# Recognition of a TonB C-terminal domain by a helical minibinder

The target, a TonB C-terminal domain-containing protein from a Saprospirales bacterium: MKNMTLSIALTLFALSIYAQTEQNEPRYKYDNEIFKVVEEMPRFPGCEEKRLSRNALKECSNNKLSMFIGKNLKYPKDARESSVQGKAIIQFVVNKQGKLEELKLLRDPGSGCGDAAMEVIKKMKDEITWIPGKQRGQKVKVQFTLPITFKL

The starting binder, 89 residues long: MDEFEGEVVSDTARFMNAMNRFQEALAEAARELARNGDPDEATIRQALHEAIDAAEKADDDDDDDFLFDWEDFADDEESLLRYLRQVAQ

Co-folded model of the target and the binder:
């Protein structure tokens, strides 16, 4: 009795898995869509050869992004002298090739901070190829909104 | 710029960590929906709202000057609902 019950349950479980994996639906290729959140978010490069776990890879990439910004950001003289602080908010798209496009300054603390933040992202666009985002195994465009904080 | 460099790194890492947490919450919601089979729209919307609430609650415990705004990623709920529908199958 116990063996028959277990065998039936395993068979029904296998059929359930099989039915789920056989589900086939029309799929749009993600040709021109720009996503905000995907299964694999874009990553700043430099960590892939380290054979890290998935979470450690994200942390490594986030640290490299932060280092790039910190290395290249210049606090404007006028902003420092006027004690201007705040966040510049920059939006950009990481395309299917990992290149940055559609750079937009959404928020500017003033006194040159927005321009300084944009210069860092323009340098990134010129010098850095990101790991593109993926949705269901396909490379897709992903929009990022990135705050850059000016604090004395 | 040494002092500024340290502060910039911290805020960028905080933003990226918050976004990773939100993406993970959405991915977990999608797996739960897929496990339950063909979810209806009300169930999908509930899962989305729970993920948003979790992300907002985590952000409130951090820095008042840093607000994680999930709407900056999606513009509206429909982009996130489409993600959940696609992954939940």
């Amino acid at each position: 009795m116990k063996n028959m019950t277990l065998s039936i349950a395993l068979t029904l479980f296998a059929l359930s898995i099989y039915a789920q994996t056989e589900q086939n639906e029309p799929r749009y290729k993600y040709d021109n869509e720009i996503f905000k959140v995907v299964e694999e978010m874009p990553r700043f490069p430099g960590c892939e050869e380290k054979r890290l776990s998935r979470n450690a890879l994200k942390e490594c990439s986030n640290n490299k992004l932060s280092m790039f910004i910190g290395k290249n950001l210049k606090y404007p003289k006028d902003a420092r002298e006027s004690s201007v602080q705040g966040k510049a908010i920059i939006q950009f798209v990481v395309n299917k090739q990992g290149k940055l496009e559609e750079l937009k300054l959404l928020r500017d603390p003033g006194s040159g901070c927005g321009d300084a933040a944009m210069e860092v992202i323009k340098k990134m666009k010129d010098e850095i190829t990101w790991i593109p985002g993926k949705q269901r195994g396909q490379k897709v465009k992903v929009q990022f909104t990135l705050p850059i904080t000016f604090k004395l | 710029m040494d002092e500024f460099e340290g502060e910039v790194v911290s805020d960028t890492a905080r933003f990226m960590n918050a976004m990773n947490r939100f993406q993970e919450a959405l991915a977990e919601a999608a797996r739960e929906l897929a496990r339950n089979g063909d979810p209806d729209e009300a169930t999908i919307r509930q899962a989305l709202h729970e993920a948003i609430d979790a992300a907002e609650k985590a952000d409130d415990d951090d820095d008042d000057d840093f607000l994680f705004d999930w709407e900056d990623f999606a513009d509206d709920e429909e982009s996130l609902l489409r993600y959940l529908r696609q992954v939940a199958q």

The binder's first helix lies against a target helix bearing Leu65 and Ile69 and a strand running through Phe144 and Leu146. Its third and fourth helices meet a target loop, Glu33 to Met41, with Arg136 close by. All structures and binding outcomes here are predictions from modeled complexes, not measurements. Each variant is compared with the baseline, the best design so far.

## The strand and its neighboring loop

The first variant combines Glu5Gln, Val9Ile, Gln23Val and Asp72Leu. Judged against the starting design, its predicted hold is firmer. In the third helix, Asp72 only grazed the target, whereas leucine packs against target Ile89 and Thr145 and forms a backbone hydrogen bond to the latter. In the first helix, Val23 gives up glutamine's hydrogen bonds but still rests on target Val37 and Met41. Gln5 and Ile9 make no steady contact. Better nonpolar packing is a plausible cause, though no change is isolated. All four enter the baseline.

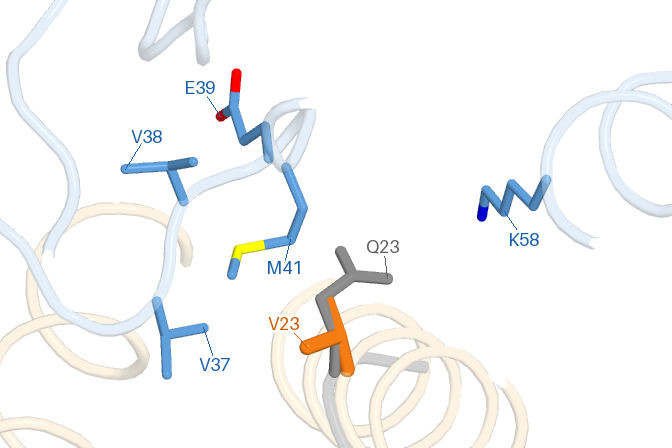
Gln23Val beside target Val37, Val38, Glu39 and Met41, with the old side chain gray, the new one orange and target residues blue. These views use one predicted model apiece and draw its polar contacts as dashes; some don't hold up in repeat predictions, and the text doesn't count them.

The next variant carries Met16Gln, Glu24Tyr, Leu72Val and Tyr83Val. The predicted effect on binding is strongly negative, and no reliable complex emerges. In the baseline, Met16 reaches from the first helix to target Asn62, Leu65, Phe144 and Leu146, a largely hydrophobic patch that may suit an amide poorly. The valines also shorten two packing side chains, while Glu24 had little contact to lose. The blame cannot be divided.

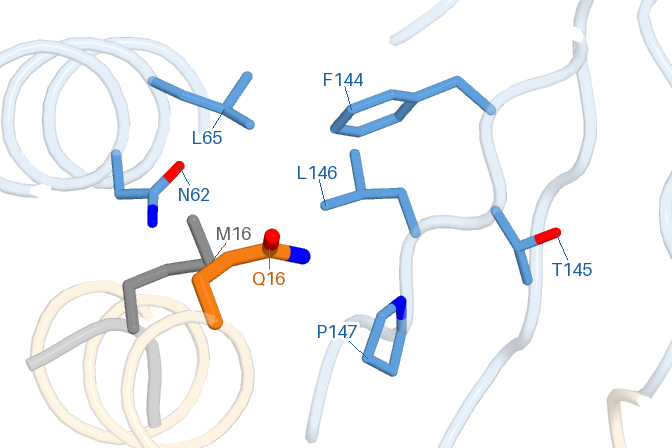
Met16Gln with target Asn62, Leu65, Phe144 and Leu146.

## The two ends of the site

When Thr12Trp, Leu80Met, Tyr83Met and Val87Trp are applied, binding should weaken. In the first helix, Trp12 adds target Phe92, Ile121 and Ile148 to threonine's contacts. In the fourth, Trp87 settles against the target loop, but Met80 makes no steady contact and Met83 largely abandons tyrosine's packing on target Val37, Val38 and Glu39. Binder Met16 and Val23 also lose contacts, so the new bulk may come at the expense of existing fit.

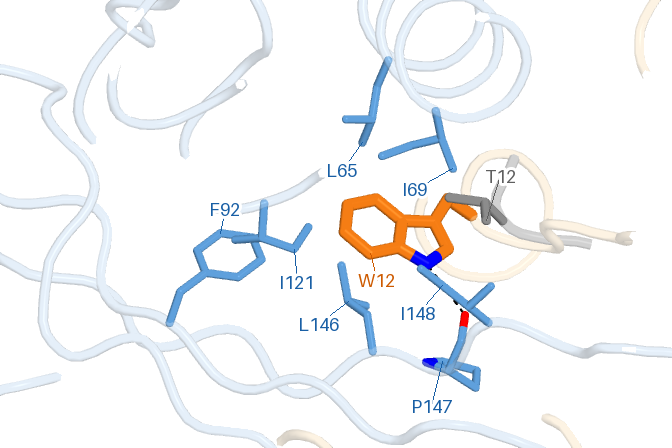
Thr12Trp among target Leu65, Ile69, Phe92, Ile121, Leu146 and Ile148.

With Met16Asp and Arg82Lys installed, the design is expected to prove a far inferior binder, with no dependable docking position. Lysine retains the positive charge with which Arg82, in the fourth helix, paired with target Glu33. Aspartate is the likelier cause, since burying a carboxylate against target Leu65 and Phe144 would be costly, but it is not tested alone.

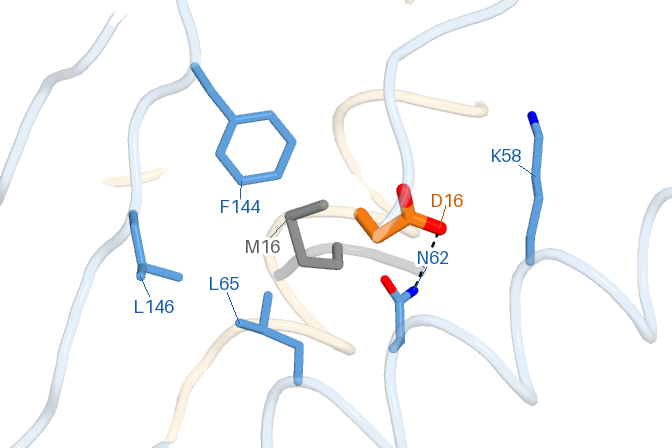
Met16Asp with target Lys58, Asn62, Leu65, Phe144 and Leu146.

## Along the target's loops

After Leu26His, in the first helix, the modeled complex stays about as strong as before. Histidine packs on target Val37 as leucine did. The binder shifts, gaining contacts through its Met1 and Phe4 and losing some through Thr12 and Met16, perhaps an even trade. The baseline keeps leucine.

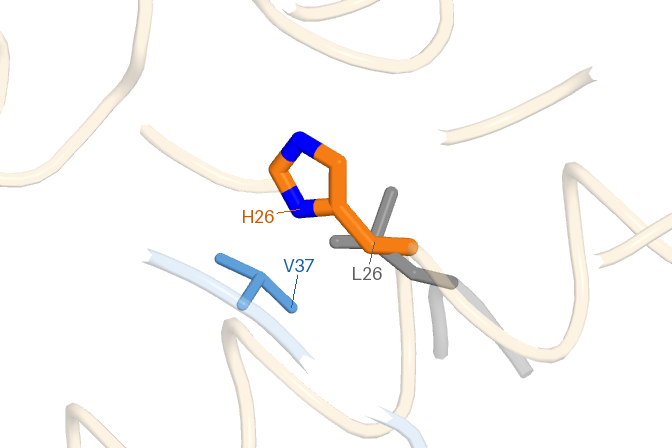
Leu26His beside target Val37.

With Gln86Asp, near the end of the fourth helix, the binder's predicted hold is essentially unchanged. Aspartate retains the backbone hydrogen bond to target Arg136, adds a salt bridge to it and hydrogen-bonds to target Gln135, while binder Leu26 slips off target Val37. Competition from water may limit what the new polar contacts are worth. The change is not kept.

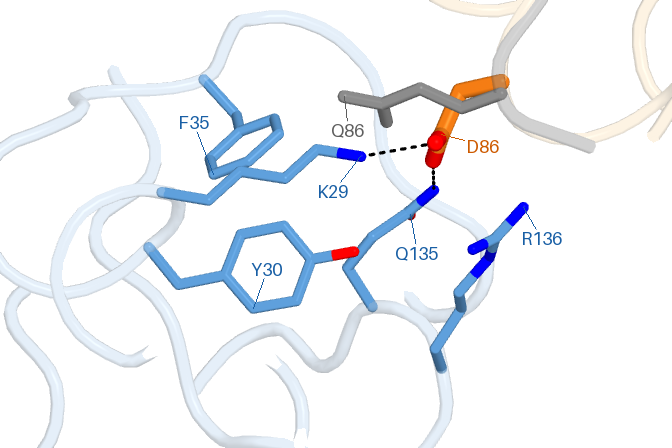
Gln86Asp near target Tyr30, Gln135 and Arg136.

Judged against the baseline, the Asp75His variant's predicted hold is neither firmer nor looser. Asp75, in the loop between the third and fourth helices, forms a salt bridge with target Lys36, which histidine merely brushes. Binder Leu72 also loses its backbone bond to target Thr145. Neither interaction appears decisive here, and the baseline stands.

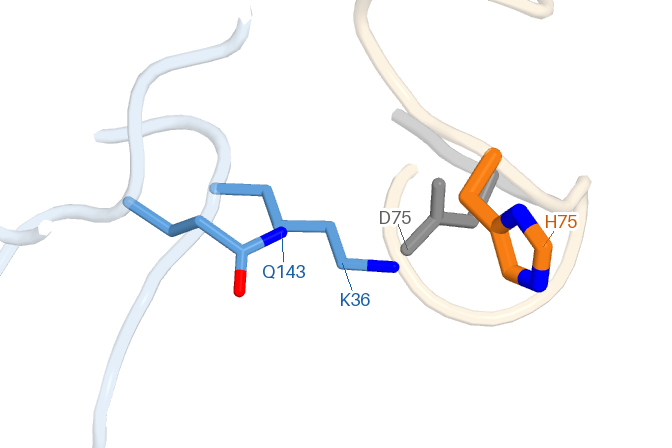
Asp75His with target Lys36 and Gln143.

The computed effect of Tyr83Met alone is negative. Tyrosine spans target Val37, Val38 and Glu39, whereas methionine packs on Lys36 and Val37. The backbone bonds from binder Ala74 and Gln86 to the target disappear, although binder Ile9 gains contact with target Ser66. A broad, rigid ring probably supports this loop better than a flexible chain does.

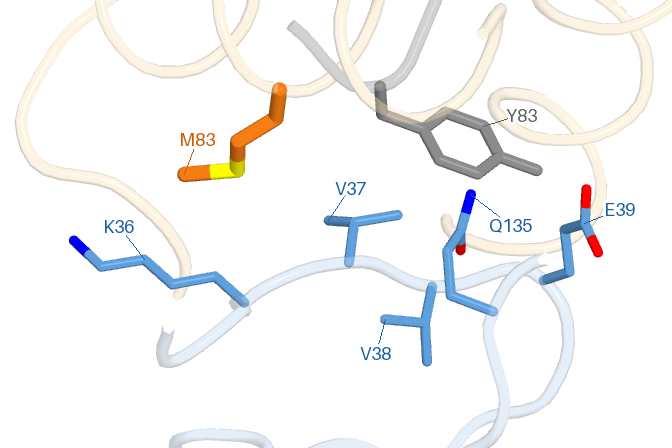
Tyr83Met against target Lys36, Val37, Val38 and Glu39.

## The middle of the interface

When Asp11Asn, Met16Asp, Glu24Asp and Leu72Phe are applied, binding should weaken sharply, and the model finds no convincing arrangement. Aspartate again replaces methionine at the hydrophobic patch. Phenylalanine might also crowd target Ile89 and Thr145, and Asn11 alters a hydrogen-bonding partner of target Thr149. Their separate effects are unknown.

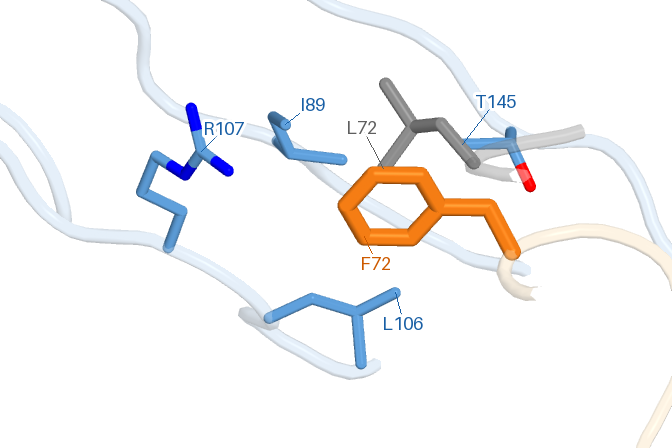
Leu72Phe with target Ile89, Leu106, Arg107 and Thr145.

With Ser10Thr, Val23Trp, Ala74Gln and Ser79Glu installed, the design is predicted to be a far inferior binder that lacks a well-defined placement. In the baseline, Ser10 hydrogen-bonds to target Ser66, and Ala74 and Ser79 both contact target Lys36. Val23 sits against target Val37 and Met41, where an indole may be too large, though any of the four changes could contribute.

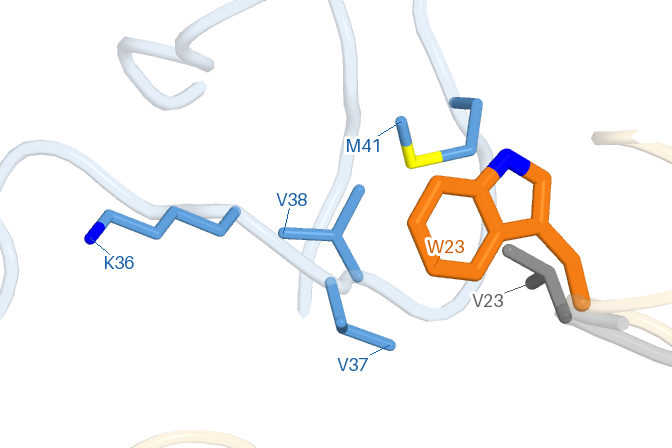
Val23Trp beside target Lys36, Val37, Val38 and Met41.

With Phe15Tyr, Met16Asn, Met19Tyr and Leu72Met together, the predicted complex weakens greatly, leaving no trustworthy model. Binder Phe15 had packed on target Pro147, Met19 on target Met41 and Phe144, and Leu72 on target Ile89 and Thr145. Two hydroxyls and an amide now face mostly nonpolar surface. The result fits a need for a hydrophobic residue 16, without proving it.

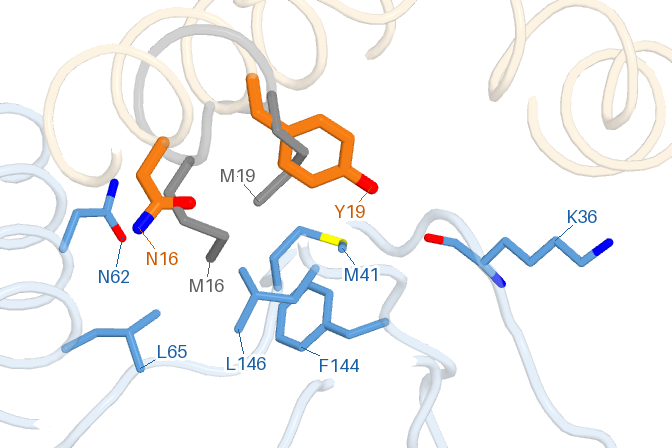
Met16Asn and Met19Tyr, laid onto the baseline's pose, with target Met41, Asn62, Leu65, Phe144 and Leu146.

With Ala74Pro, in the third helix, the binder's modeled hold loosens. Alanine's backbone hydrogen bond to target Lys36 gives way to a glancing contact. Proline lacks an amide hydrogen and constrains the backbone, which may explain why the binder shifts. Its Met19 and Phe73 leave target Met41, and its Leu72 loses the bond to target Thr145.

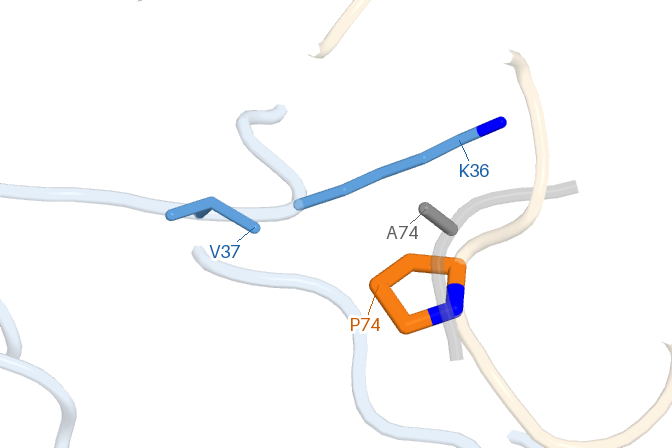
Ala74Pro next to target Lys36 and Val37.

## Between the target's helix and strand

Judged against the baseline, the variant with Thr12Trp alone has a far looser predicted hold. Threonine packs on target Leu65, Ile69 and Leu146 and hydrogen-bonds to the backbone of Pro147. Tryptophan keeps that bond and trades Leu65 for Ile148, while target Leu146 loses binder Met16 and gains Phe15. These modest differences do not explain so large a drop, though the rigid ring may fit awkwardly.

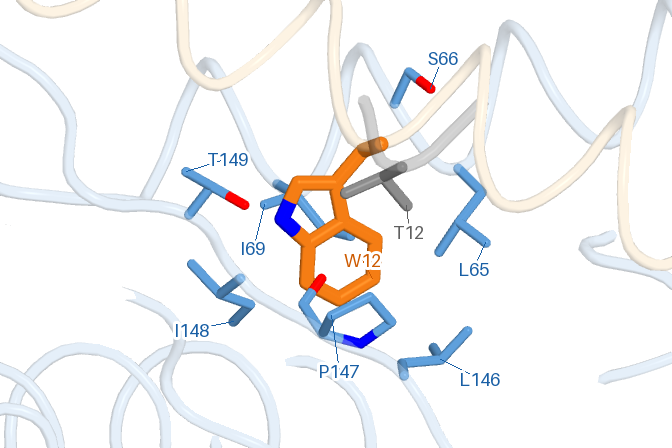
Thr12Trp with target Leu65, Ile69, Leu146, Pro147 and Ile148.

The predicted effect of Thr12Met is positive. Methionine packs on target Ser66, Ile69 and Leu146, giving up the Leu65 contact and the hydrogen bond. Binder Phe4 now lies against target Leu73, Lys74 and Tyr75, although binder Met16 and Met19 lose some packing. A flexible, nonpolar chain may adapt to this space better than tryptophan and help seat the start of the helix. Met12 joins the baseline.

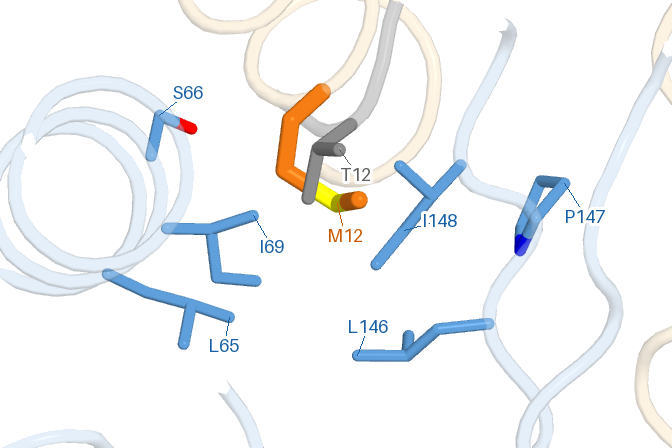
Thr12Met with target Leu65, Ser66, Ile69 and Leu146.

## The binder's fourth helix

When Tyr83Phe and Gln86Glu are applied, binding should strengthen. Phenylalanine keeps the ring and packs on target Glu39 as well as Val37 and Val38, tyrosine's partners in the current baseline. Glutamate retains the backbone bond to target Arg136 and hydrogen-bonds to target Gln135 and Tyr30, also packing on the latter, which aspartate did not reach. Binder Met16 and Met19 recover contacts and Asn20 bonds to target Asn62, while Leu26 loses its packing. Either change may account for the gain, and both are kept.

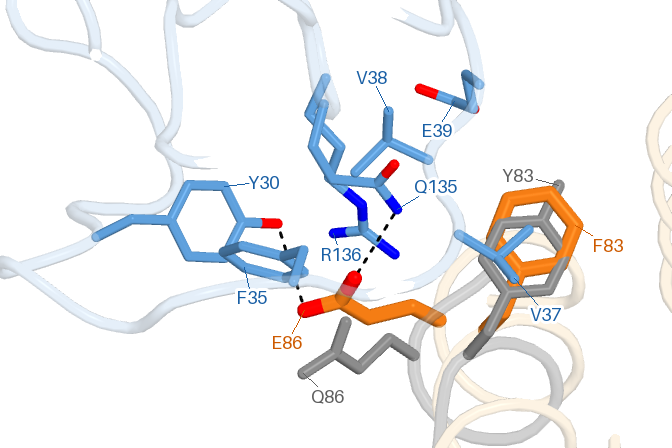
Tyr83Phe and Gln86Glu with target Tyr30, Val37, Val38, Glu39, Gln135 and Arg136.

## What the target asks of a binder

The best design carries Glu5Gln, Val9Ile, Thr12Met, Gln23Val, Asp72Leu, Tyr83Phe and Gln86Glu, and is predicted to bind far better than the starting one: MDEFQGEVISDMARFMNAMNRFVEALAEAARELARNGDPDEATIRQALHEAIDAAEKADDDDDDDFLFDWELFADDEESLLRFLREVAQ

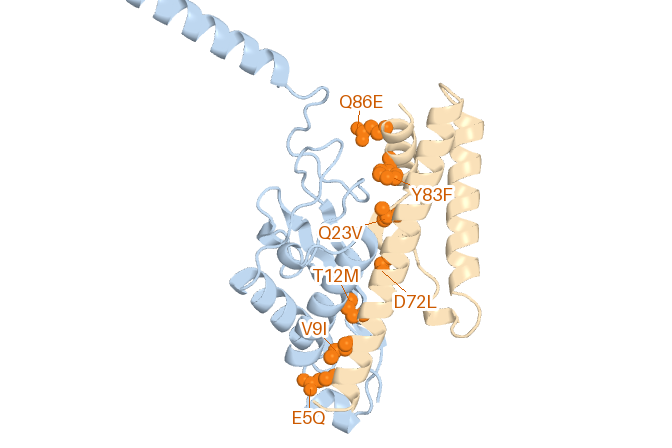
The final complex, with the target pale blue, the binder pale orange and side chains that differ from the start as orange spheres.

The predictions favor a nonpolar face along the binder's first helix. Phe4, Val8 and Ile9 cover the end of the target helix and the loop beyond it. Position 12 prefers flexible methionine against target Ile69 and Leu146. Phe15, Met16 and Met19 continue along the target strand, and a compact Val23 meets target Val37 and Met41.

Elsewhere on the binder, the favored designs have leucine at 72 against target Ile89 and Thr145, and an aromatic ring at 83 over target Val37 to Glu39. Glutamate at 86 suits target Tyr30 and Gln135, though its own contribution is unresolved. Gaining a salt bridge at 86 or losing one at 75 makes little predicted difference.

Tryptophan at 12, proline at 74 and methionine at 83 are each disfavored on their own. Polar or charged residues at 16 and tryptophan at 23 are also best avoided, though that evidence comes only from combined changes.